How an antibody meets an acidic, aromatic helical surface

The surface under this binder is mostly helix. Bulky greasy side chains, tryptophans among them, sit beside a good number of acidic ones, so a partner is offered both something to pack against and negative charge to answer. The protein is the Kappa-fimbriae regulatory protein from Edwardsiella, perhaps only one domain of it. The binder is an antibody Fv, with a heavy chain (HC) and a light chain (LC), each numbered straight along its own sequence. Every structure and every outcome here is computed; no laboratory measurement of affinity stands behind them.

Target sequence: MDKRIPLRSGISHFTAATRKKGRLCSGDLSENQFWLLVEISPISSEKIIDAMWEYLILGHTRKEICERIGVSNGYLSTSLGRLSYIHHIVSCLAGYYKT
Starting design: VH: QVQLVQSGAEVKKPGSSVKVSCKASGGSISNYVIGWVRQAPGQGLEWVGSVLPLLGRTNYARKFQGRVTITADKSSNIAYMELTSLRFEDTAVYYCARATGGFTPGSPNLGRYGMAVWGQGTTVTVSS VL: QSALTQPPSASGSPGQSVTISCTGTYNDIGLYNAVSWYQQHAGKVPKLMIFEVSKRPSGVPDRFSGSKSGNTASLTVSGLQAEDEADYYCSSSSHSYRKKVFGGGTKLTVL

The two are predicted to dock like this:
């Protein structure tokens, strides 16, 4: 194992796996997890936060959400991807906080 | 048991400012949302705003945006609400309250909280 | 002109049940599960009775229950007792801790 990156080897492998895996879907997050992920994310638009809540927590379709809130499907998809990446990294971090 | 004790009644002239303190004992304010609620005579409850001291996050009701500043001093366990450019309509009892649940690992309560522990209220009277 | 609409008054006889409604917008009530109810006796500070739509804090009797359907939240007080006579306020949050609003209040009378 390379001494320069002993911790990074785990992180690098995990990062690659994250990029290839699916996004968060309805039922994957509790309400508390949703708000924690939003809190640490760069996402601040109230409209997109509402849209992600409808999708991930309430299970509404993207079409219904985009029509009602007026965000594009591309913006919603990108934002869900950002939240999914953060979720994956937090899942990796969780093992370092076990006692 | 957590208790919130607020500063005493204030009589202010229109256009002036007031700063109400809210000191906690028996528990910390650091990881809890501290909210401010007012009640004009004979009227209902009205949300003013809040602070989460640990994160330094504040939120103000739109009606008070630009006139209210809510702060906290974690080391003294005191929260403050300052309201400027006072009007006759600002005459009310001002309450501080601490949210249910703390912002701790495994139990963050950022969005669904109720206000569980209440201060005794501070009467602010705006008169000329 | 409260953001949440409650009936101005409600009444019931001892032992009966009373339901107080709290109607708001989709964004205030329907979208998030962040409704609270407060009891306030005359001259006293408010007391939290229900949070997160239906959860009771420790020390609140189980005859107080909360629910919501669509854009309307409800507080049900069963087995009415004389000490239940008070003002009741609903409250909701819509974007984490970023927006909180109250209803106009309901004066509950025990006959």
């Amino acid at each position: 194992m390379d001494k320069r990156i002993p911790l990074r080897s785990g992180i690098s492998h995990f990062t690659a796996a994250t990029r290839k895996k699916g996004r968060l879907c309805s039922g994957d997050l509790s309400e508390n997890q949703f708000w924690l992920l939003v809190e640490i994310s760069p996402i601040s638009s109230e409209k997109i936060i509402d849209a992600m809540w409808e999708y991930l927590i309430l299970g509404h379709t993207r079409k219904e959400i985009c029509e009602r809130i007026g965000v594009s499907n591309g913006y919603l998809s990108t934002s869900l991807g950002r939240l999914s990446y953060i979720h994956h990294i937090v899942s990796c971090l969780a093992g370092y906080y076990k006692t | 048991q957590v208790q919130l004790v607020q500063s005493g009644a204030e009589v202010k002239k229109p256009g002036s400012s007031v700063k109400v303190s809210c000191k906690a004992s028996g528990g910390s304010i650091s990881n809890y949302v501290i909210g401010w609620v007012r009640q004009a005579p004979g009227q209902g409850l009205e949300w003013v705003g809040s602070v989460l001291p640990l994160l330094g996050r504040t939120n103000y009701a739109r009606k008070f945006q630009g006139r209210v500043t809510i702060t906290a001093d974690k080391s003294s366990n005191i929260a403050y609400m300052e309201l400027t450019s006072l009007r006759f309509e600002d005459t009310a009892v001002y309450y501080c309250a601490r949210a249910t649940g703390g912002f701790t690992p495994g139990s963050p309560n950022l969005g669904r909280y109720g206000m569980a522990v209440w201060g005794q209220g501070t009467t602010v009277t705006v008169s000329s | 002109q409260s953001a949440l609409t409650q009936p101005p008054s409600a009444s019931g006889s001892p032992g009966q049940s009373v339901t107080i409604s709290c109607t708001g917008t989709y964004n205030d009530i329907g979208l998030y599960n962040a409704v609270s109810w407060y009891q306030q006796h005359a001259g006293k500070v408010p007391k939290l009775m229900i949070f997160e739509v239906s959860k009771r804090p420790s020390g609140v009797p189980d005859r107080f229950s909360g629910s919501k359907s669509g854009n309307t939240a409800s507080l049900t007080v069963s087995g009415l007792q004389a000490e239940d006579e008070a003002d009741y306020y609903c409250s909701s949050s819509s974007h984490s801790y970023r927006k909180k609003v109250f209803g106009g209040g309901t004066k509950l009378t025990v006959l």

In the starting model, HC Arg57 pairs with the target's Glu39 and HC Arg112 with its Glu31. HC Phe103, Pro108 and Leu110 cover Asn32, Trp35 and Leu36. On the LC, Tyr26, Leu31 and Tyr32 meet Trp35, Asp50, Trp53 and Glu54, while His95, Ser96 and Tyr97 reach Glu46, Asp50, Trp35 and Glu39. This is the first parent. Each design swaps residues in the current parent, and replaces it only if predicted to bind better.

Q: The first design combines HC L55K, LC N33F and LC S96T. In the parent, HC Leu55 packs against the target's Glu39, LC Asn33 just reaches Glu31, and LC Ser96 lies on Trp35. Claim: this design and the parent bind about equally. True or false?

A: False; it is predicted to bind far worse, and the parent stays. The model finds no trustworthy placement for the binder, so there are no new contacts to read, and the three swaps cannot be told apart.

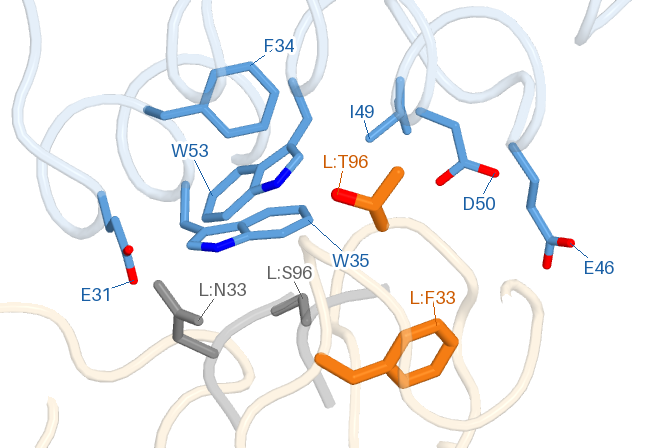
LC S96T and N33F, laid onto the parent's pose, with the old side chains gray, the new ones orange and target residues such as Trp35, Asp50 and Trp53 blue. These views use one predicted model apiece and draw its polar contacts as dashes; some don't hold up in repeat predictions, and the text doesn't count them.

Q: Next come LC Y26F, S96N and Y97D. Tyr26 packs on the target's Glu54, Ser96 on Trp35, and Tyr97 hydrogen-bonds to Glu39. Does this trio do anything to binding?

A: Yes, the prediction is that it weakens it greatly, and the parent stays. Again no reliable pose emerges. One plausible contributor is Y97D, which would bring a negative charge towards the acidic Glu39.

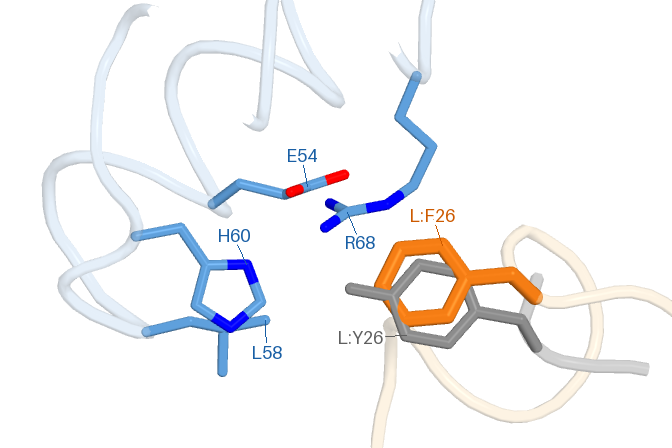
LC Y26F beside the target's Glu54, Leu58, His60 and Arg68.

Q: Now HC P105S, HC S107E and LC S94R, three positions with no steady contact to the target. What do they do to the strength of the complex?

A: They strengthen it, by prediction, and this design becomes the new parent. Ser105 and Arg94 still touch nothing on the target, and Glu107 only grazes Asn32. The gains appear elsewhere on the LC: His95 packs on Ile49, Tyr97 packs on Glu39, and Lys99 pairs with Glu46. The effect looks indirect, and the contacts don't show which swap causes it.

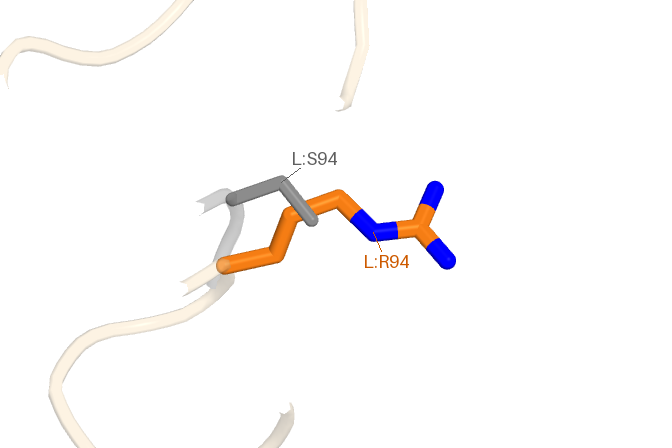
LC S94R, with no target residue close enough to be drawn.

Q: In the new parent, LC Tyr32 packs on the target's Trp35 and Trp53 and hydrogen-bonds to Asp50, while LC Arg98 pairs with Glu39. If we swap in Y32W and R98N together, does the binder hold on any differently?

A: Yes, it is expected to lose hold badly, so the parent stays. No dependable pose is left to inspect. Asn98 has no charge to offer Glu39, which may be part of the cost.

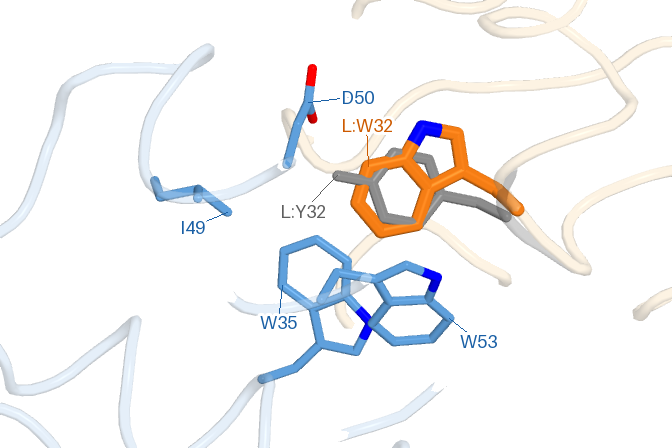
LC Y32W near the target's Trp35, Ile49, Asp50 and Trp53.

Q: Consider HC P108L with LC S96E and Y97H. HC Pro108 packs on the target's Leu36 and makes a backbone hydrogen bond to Asn32; LC Ser96 lies on Trp35; LC Tyr97 bonds to and packs on Glu39. Is predicted binding increased, decreased or unchanged?

A: Decreased, and the parent stays. Leu108 packs on Leu36 and Glu39 but loses the bond to Asn32, and His97 has no steady contact. Glu96 still lies on Trp35, yet its negative charge now sits near Glu39, a likely source of repulsion.

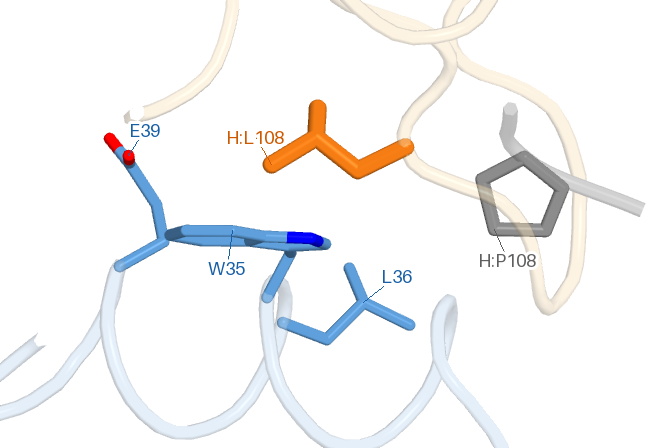
HC P108L with the target's Trp35, Leu36 and Glu39.

Q: HC L110N, HC R112L and LC Y32R come together. HC Leu110 packs on the target's Trp35 and Leu36, HC Arg112 pairs with Glu31, and LC Tyr32 has its contacts with Trp35, Trp53 and Asp50. Would this design lose grip?

A: Yes, its grip is predicted to loosen, and the parent stays. Arg32 keeps both tryptophans and gains a salt bridge with Asp50. On the HC, though, Asn110 makes only glancing contact and Leu112 none. Lost greasy packing and a lost charge pair probably outweigh the gain.

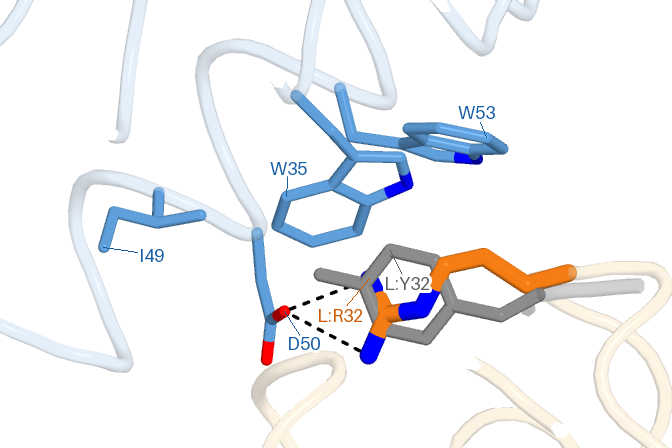
LC Y32R with the target's Trp35, Ile49, Asp50 and Trp53.

Q: This design carries LC Y32H, S96T and Y97G, at three positions that touch Trp35, Trp53, Asp50 and Glu39 as before. Claim: it matches the parent. True or false?

A: False; it is predicted to bind far worse, and the parent stays. His32 reproduces the contacts of Tyr32, Thr96 only brushes Trp35, and Gly97 touches nothing. Glycine has no side chain with which to reach Glu39, which may account for some of the loss.

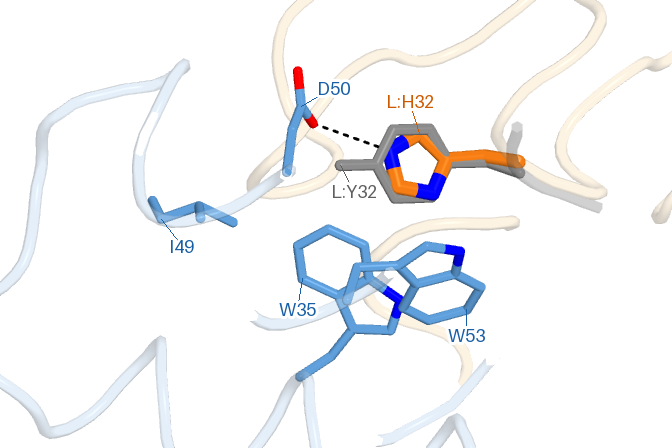
LC Y32H with the target's Trp35, Ile49, Asp50 and Trp53.

Q: Here HC G111S joins LC Y26L. HC Gly111 has only a slight contact with the target's Trp35, and LC Tyr26 packs on Glu54. Does the pair do anything to binding?

A: Yes, it weakens it in the prediction, and the parent stays. Ser111 makes no steady contact, and Leu26 leaves Glu54 for a faint touch on Arg68. HC Arg112 stops packing on Glu31, and LC Leu31 on Trp53. A greasy leucine is probably a poor partner for acidic Glu54.

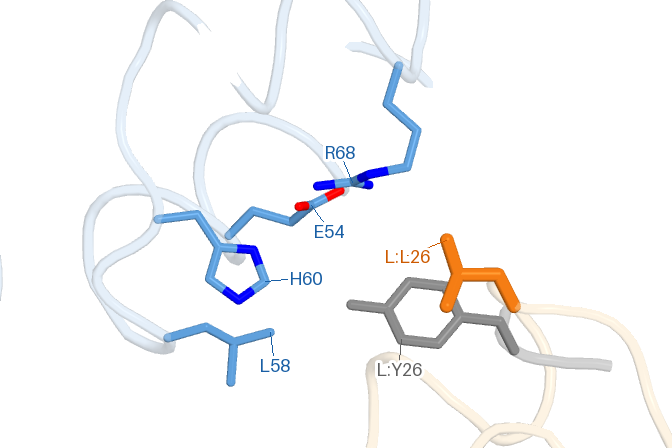
LC Y26L with the target's Glu54, Leu58, His60 and Arg68.

Q: LC H95Y and Y97F are swapped in together. His95 packs on the target's Trp35, Glu46 and Ile49 and hydrogen-bonds to Asp50; Tyr97 bonds to and packs on Glu39. What happens to the strength of the complex?

A: Nothing notable is predicted, so the parent stays. Tyr95 keeps all of His95's contacts and also packs on Asp50, as does Tyr32. Phe97, lacking the hydroxyl, loses Glu39, and HC Leu55, HC Pro108 and LC Ser96 each lose a contact too. Gains and losses may roughly cancel.

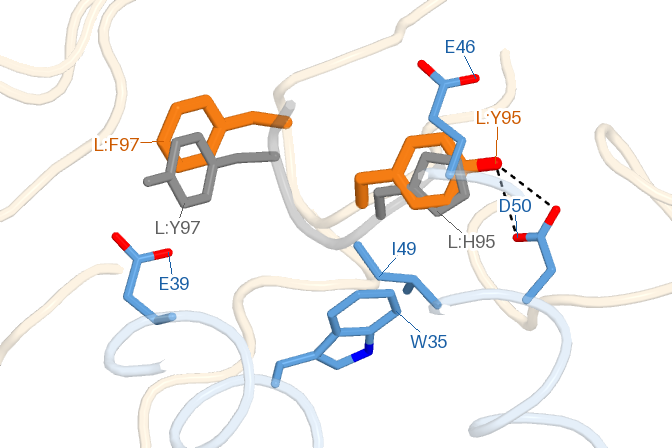
LC H95Y and Y97F with the target's Trp35, Glu39, Glu46, Ile49 and Asp50.

Q: Take HC L55I, LC Y32V and LC K99D. HC Leu55 packs on the target's Glu39, LC Tyr32 holds Trp35, Trp53 and Asp50, and LC Lys99 pairs with Glu46. Does the binder hold on any differently?

A: Yes, it is predicted to lose most of its hold, and the parent stays. The model cannot settle on a pose. K99D puts an acid where a base faced Glu46, a reversal likely to hurt, though the other swaps may matter as well.

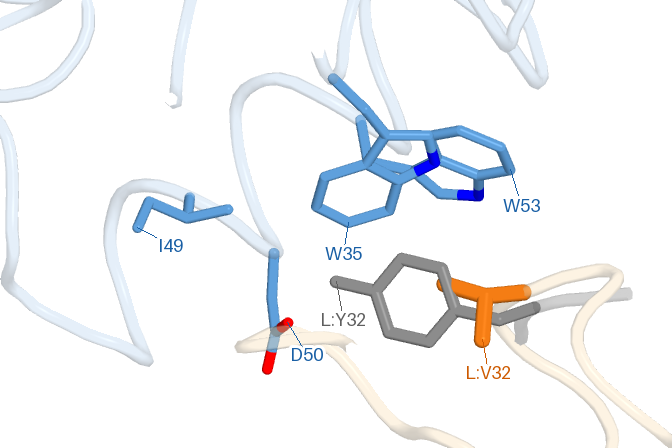
LC Y32V with the target's Trp35, Ile49, Asp50 and Trp53.

Q: HC L110G comes with LC L31D. HC Leu110 packs on the target's Trp35 and Leu36; LC Leu31 packs on Asp50, Trp53 and Glu54 and makes a backbone hydrogen bond to Trp53. How should we classify the effect?

A: Decreased, by a wide margin in the prediction; the parent stays. The whole pose shifts. Gly110 manages a backbone hydrogen bond to Asn32, but Asp31 has no steady contact. An acid placed among Asp50 and Glu54 is probably unwelcome.

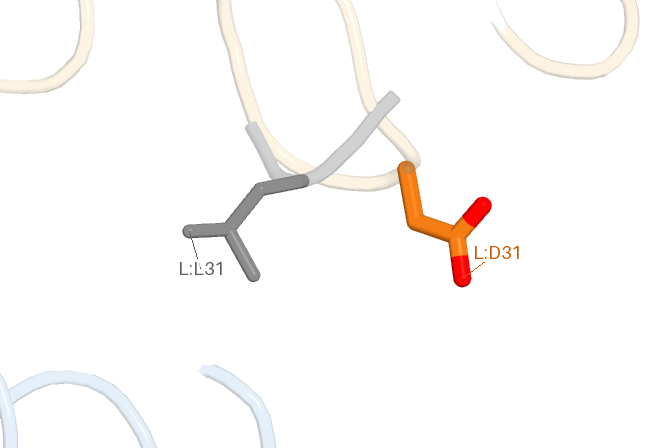
LC L31D, with the old binder laid onto the new pose and no target residue close enough to be drawn.

Q: LC Y32L and Y97R remove two tyrosines, one on the target's Trp35, Trp53 and Asp50, the other on Glu39. Would the design lose grip?

A: Yes, heavily, according to the prediction, and the parent stays. No pose can be trusted. Arginine's charge ought to suit Glu39, so charge alone does not explain this result.

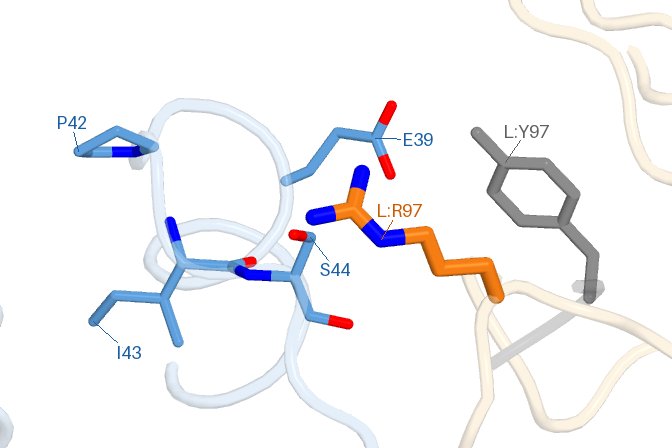
LC Y97R, laid onto the parent's pose, with the target's Glu39, Pro42, Ile43 and Ser44.

Q: Now HC L55N, HC R57N and LC Y26S. HC Leu55 and Arg57 both pack on the target's Glu39, and Arg57 also forms a salt bridge with it; LC Tyr26 packs on Glu54. Claim: binding is about equal. True or false?

A: False; the design is predicted to bind worse, and the parent stays. Both asparagines merely skim Glu39, and Ser26 reaches nothing. Losing the positive charge opposite Glu39 is a reasonable suspect.

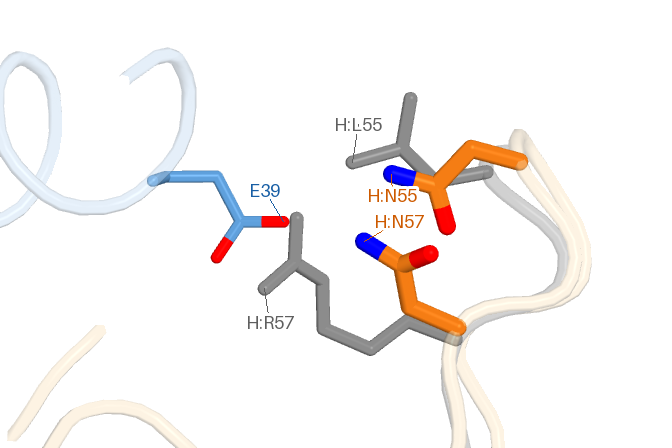
HC R57N and L55N beside the target's Glu39.

Q: HC L110F and LC L31F enlarge two greasy residues, the first on the target's Trp35 and Leu36, the second on Asp50, Trp53 and Glu54. Does this do anything to binding?

A: Yes, the model says it weakens it greatly, and the parent stays. Phe31 keeps every contact of Leu31 and adds Leu58. Phe110 trades Trp35 for Glu39, and HC Arg112 stops packing on Glu31. These contacts don't account for so large a drop.

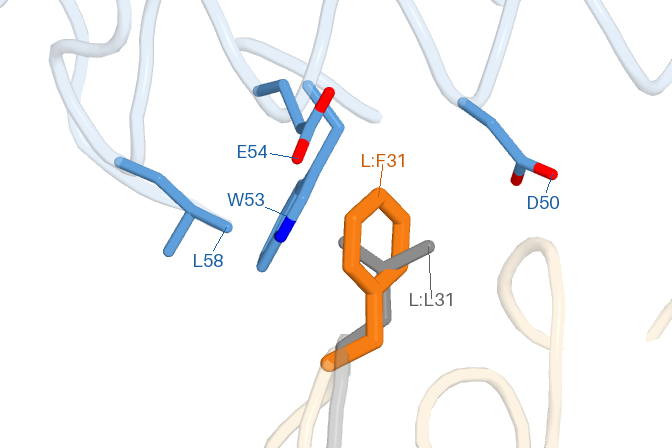
LC L31F with the target's Asp50, Trp53, Glu54 and Leu58.

Q: LC H95Y returns, this time with K99P. His95 has its contacts with Trp35, Glu46, Ile49 and Asp50, and Lys99 its salt bridge with Glu46. What does the pair do to the complex?

A: It weakens it, by prediction, and the parent stays. Tyr95 now keeps only Trp35 and Ile49, and Pro99 touches nothing. Arg98 takes over the pairing with Glu46, but that seems not to make up for the missing lysine.

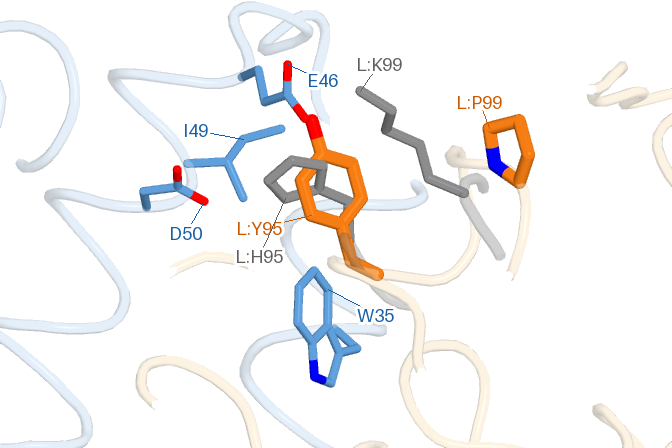
LC H95Y and K99P with the target's Trp35, Glu46, Ile49 and Asp50.

Q: HC R57K, HC P108L and LC Y32M go in together, at positions that hold Glu39, then Asn32 and Leu36, then Trp35, Trp53 and Asp50. Does the binder hold on any differently?

A: Yes, it is predicted to lose hold badly, and the parent stays. Lys57 keeps its salt bridge, and Leu108 keeps its bond to Asn32. Met32 still packs on both tryptophans but cannot replace the hydrogen bond to Asp50, and LC Tyr97 lets go of Glu39. Those polar losses may contribute.

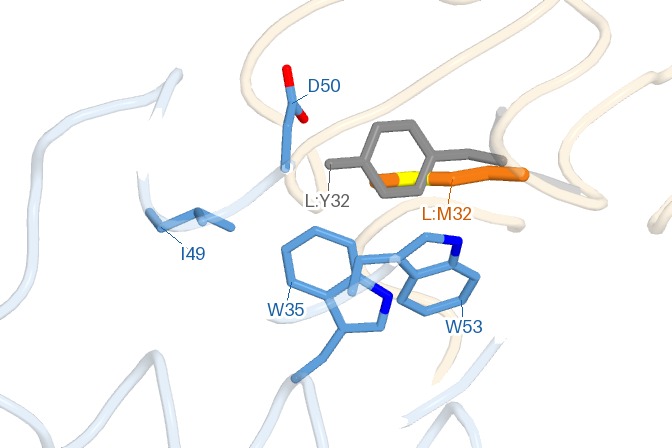
LC Y32M with the target's Trp35, Ile49, Asp50 and Trp53.

Q: LC H95Y appears once more, beside HC A116D. HC Ala116 has no steady contact with the target; LC His95 has the contacts already described. Is predicted binding increased, decreased or unchanged?

A: Increased, and this design becomes the new parent. Asp116 touches nothing on the target. Tyr95 packs on Trp35, Glu46, Ile49 and Asp50 and keeps its hydrogen bond to Asp50, on which Tyr32 now packs too; HC Leu55 loses Glu39. The larger aromatic ring probably helps, but a share for A116D can't be excluded.

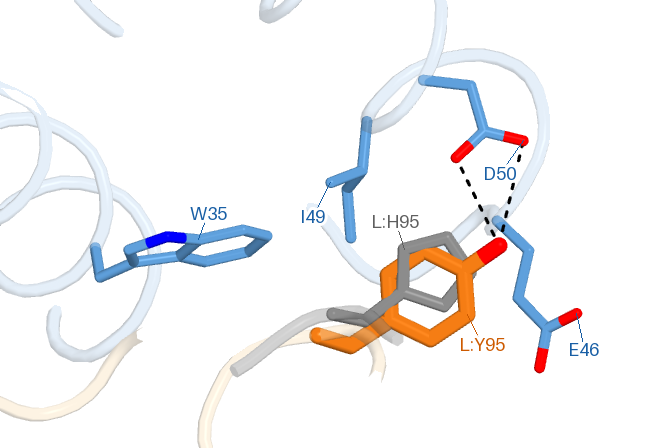
LC H95Y with the target's Trp35, Glu46, Ile49 and Asp50.

That last parent is the best design overall, predicted to bind far better than the start, through an interface modelled with moderate confidence. It carries HC P105S, S107E and A116D, and LC S94R and H95Y.

Final design: VH: QVQLVQSGAEVKKPGSSVKVSCKASGGSISNYVIGWVRQAPGQGLEWVGSVLPLLGRTNYARKFQGRVTITADKSSNIAYMELTSLRFEDTAVYYCARATGGFTSGEPNLGRYGMDVWGQGTTVTVSS VL: QSALTQPPSASGSPGQSVTISCTGTYNDIGLYNAVSWYQQHAGKVPKLMIFEVSKRPSGVPDRFSGSKSGNTASLTVSGLQAEDEADYYCSSSRYSYRKKVFGGGTKLTVL

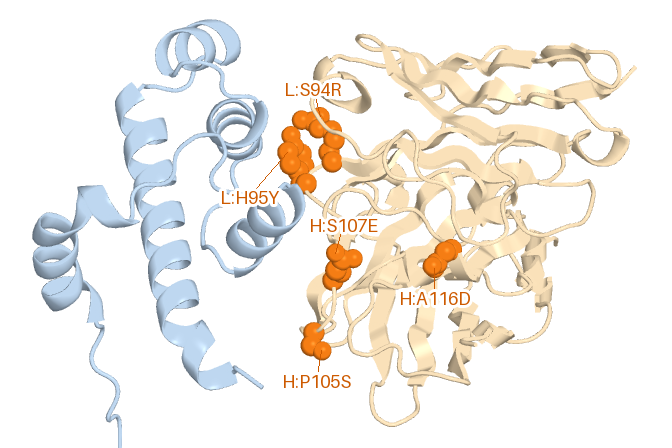
The whole final complex, target pale blue and binder pale orange, with the side chains that differ from the start as orange spheres.

What does this target want from a binder? The predictions favor aromatic and greasy side chains over Trp35, Leu36, Ile49 and Trp53, with polar or positive groups to meet the acids around them. LC Tyr32 is best left alone: all six replacements come in losing designs, even those that keep its contacts, though never by themselves. LC Leu31 and HC Leu110 also look best as leucine, since acidic, polar, tiny or larger stand-ins appear only in designs that lose. At LC 95, tyrosine seems to suit the patch, but its fortunes depend on its companions.

For charge, the predictions favor keeping HC Arg57 and LC Arg98 opposite Glu39, and LC Lys99 opposite Glu46. LC Tyr97 is worth keeping for Glu39, although phenylalanine is tolerated alongside H95Y. LC Tyr26 near Glu54, LC Ser96 on Trp35 and HC Pro108 by Asn32 fare no better when changed. Above all, avoid new acids facing Glu39, Glu46 or Asp50. Acids away from the contacts, such as HC Glu107 and Asp116, do occur in the best design. Most swaps arrive in company, so these are leanings to test, not settled rules.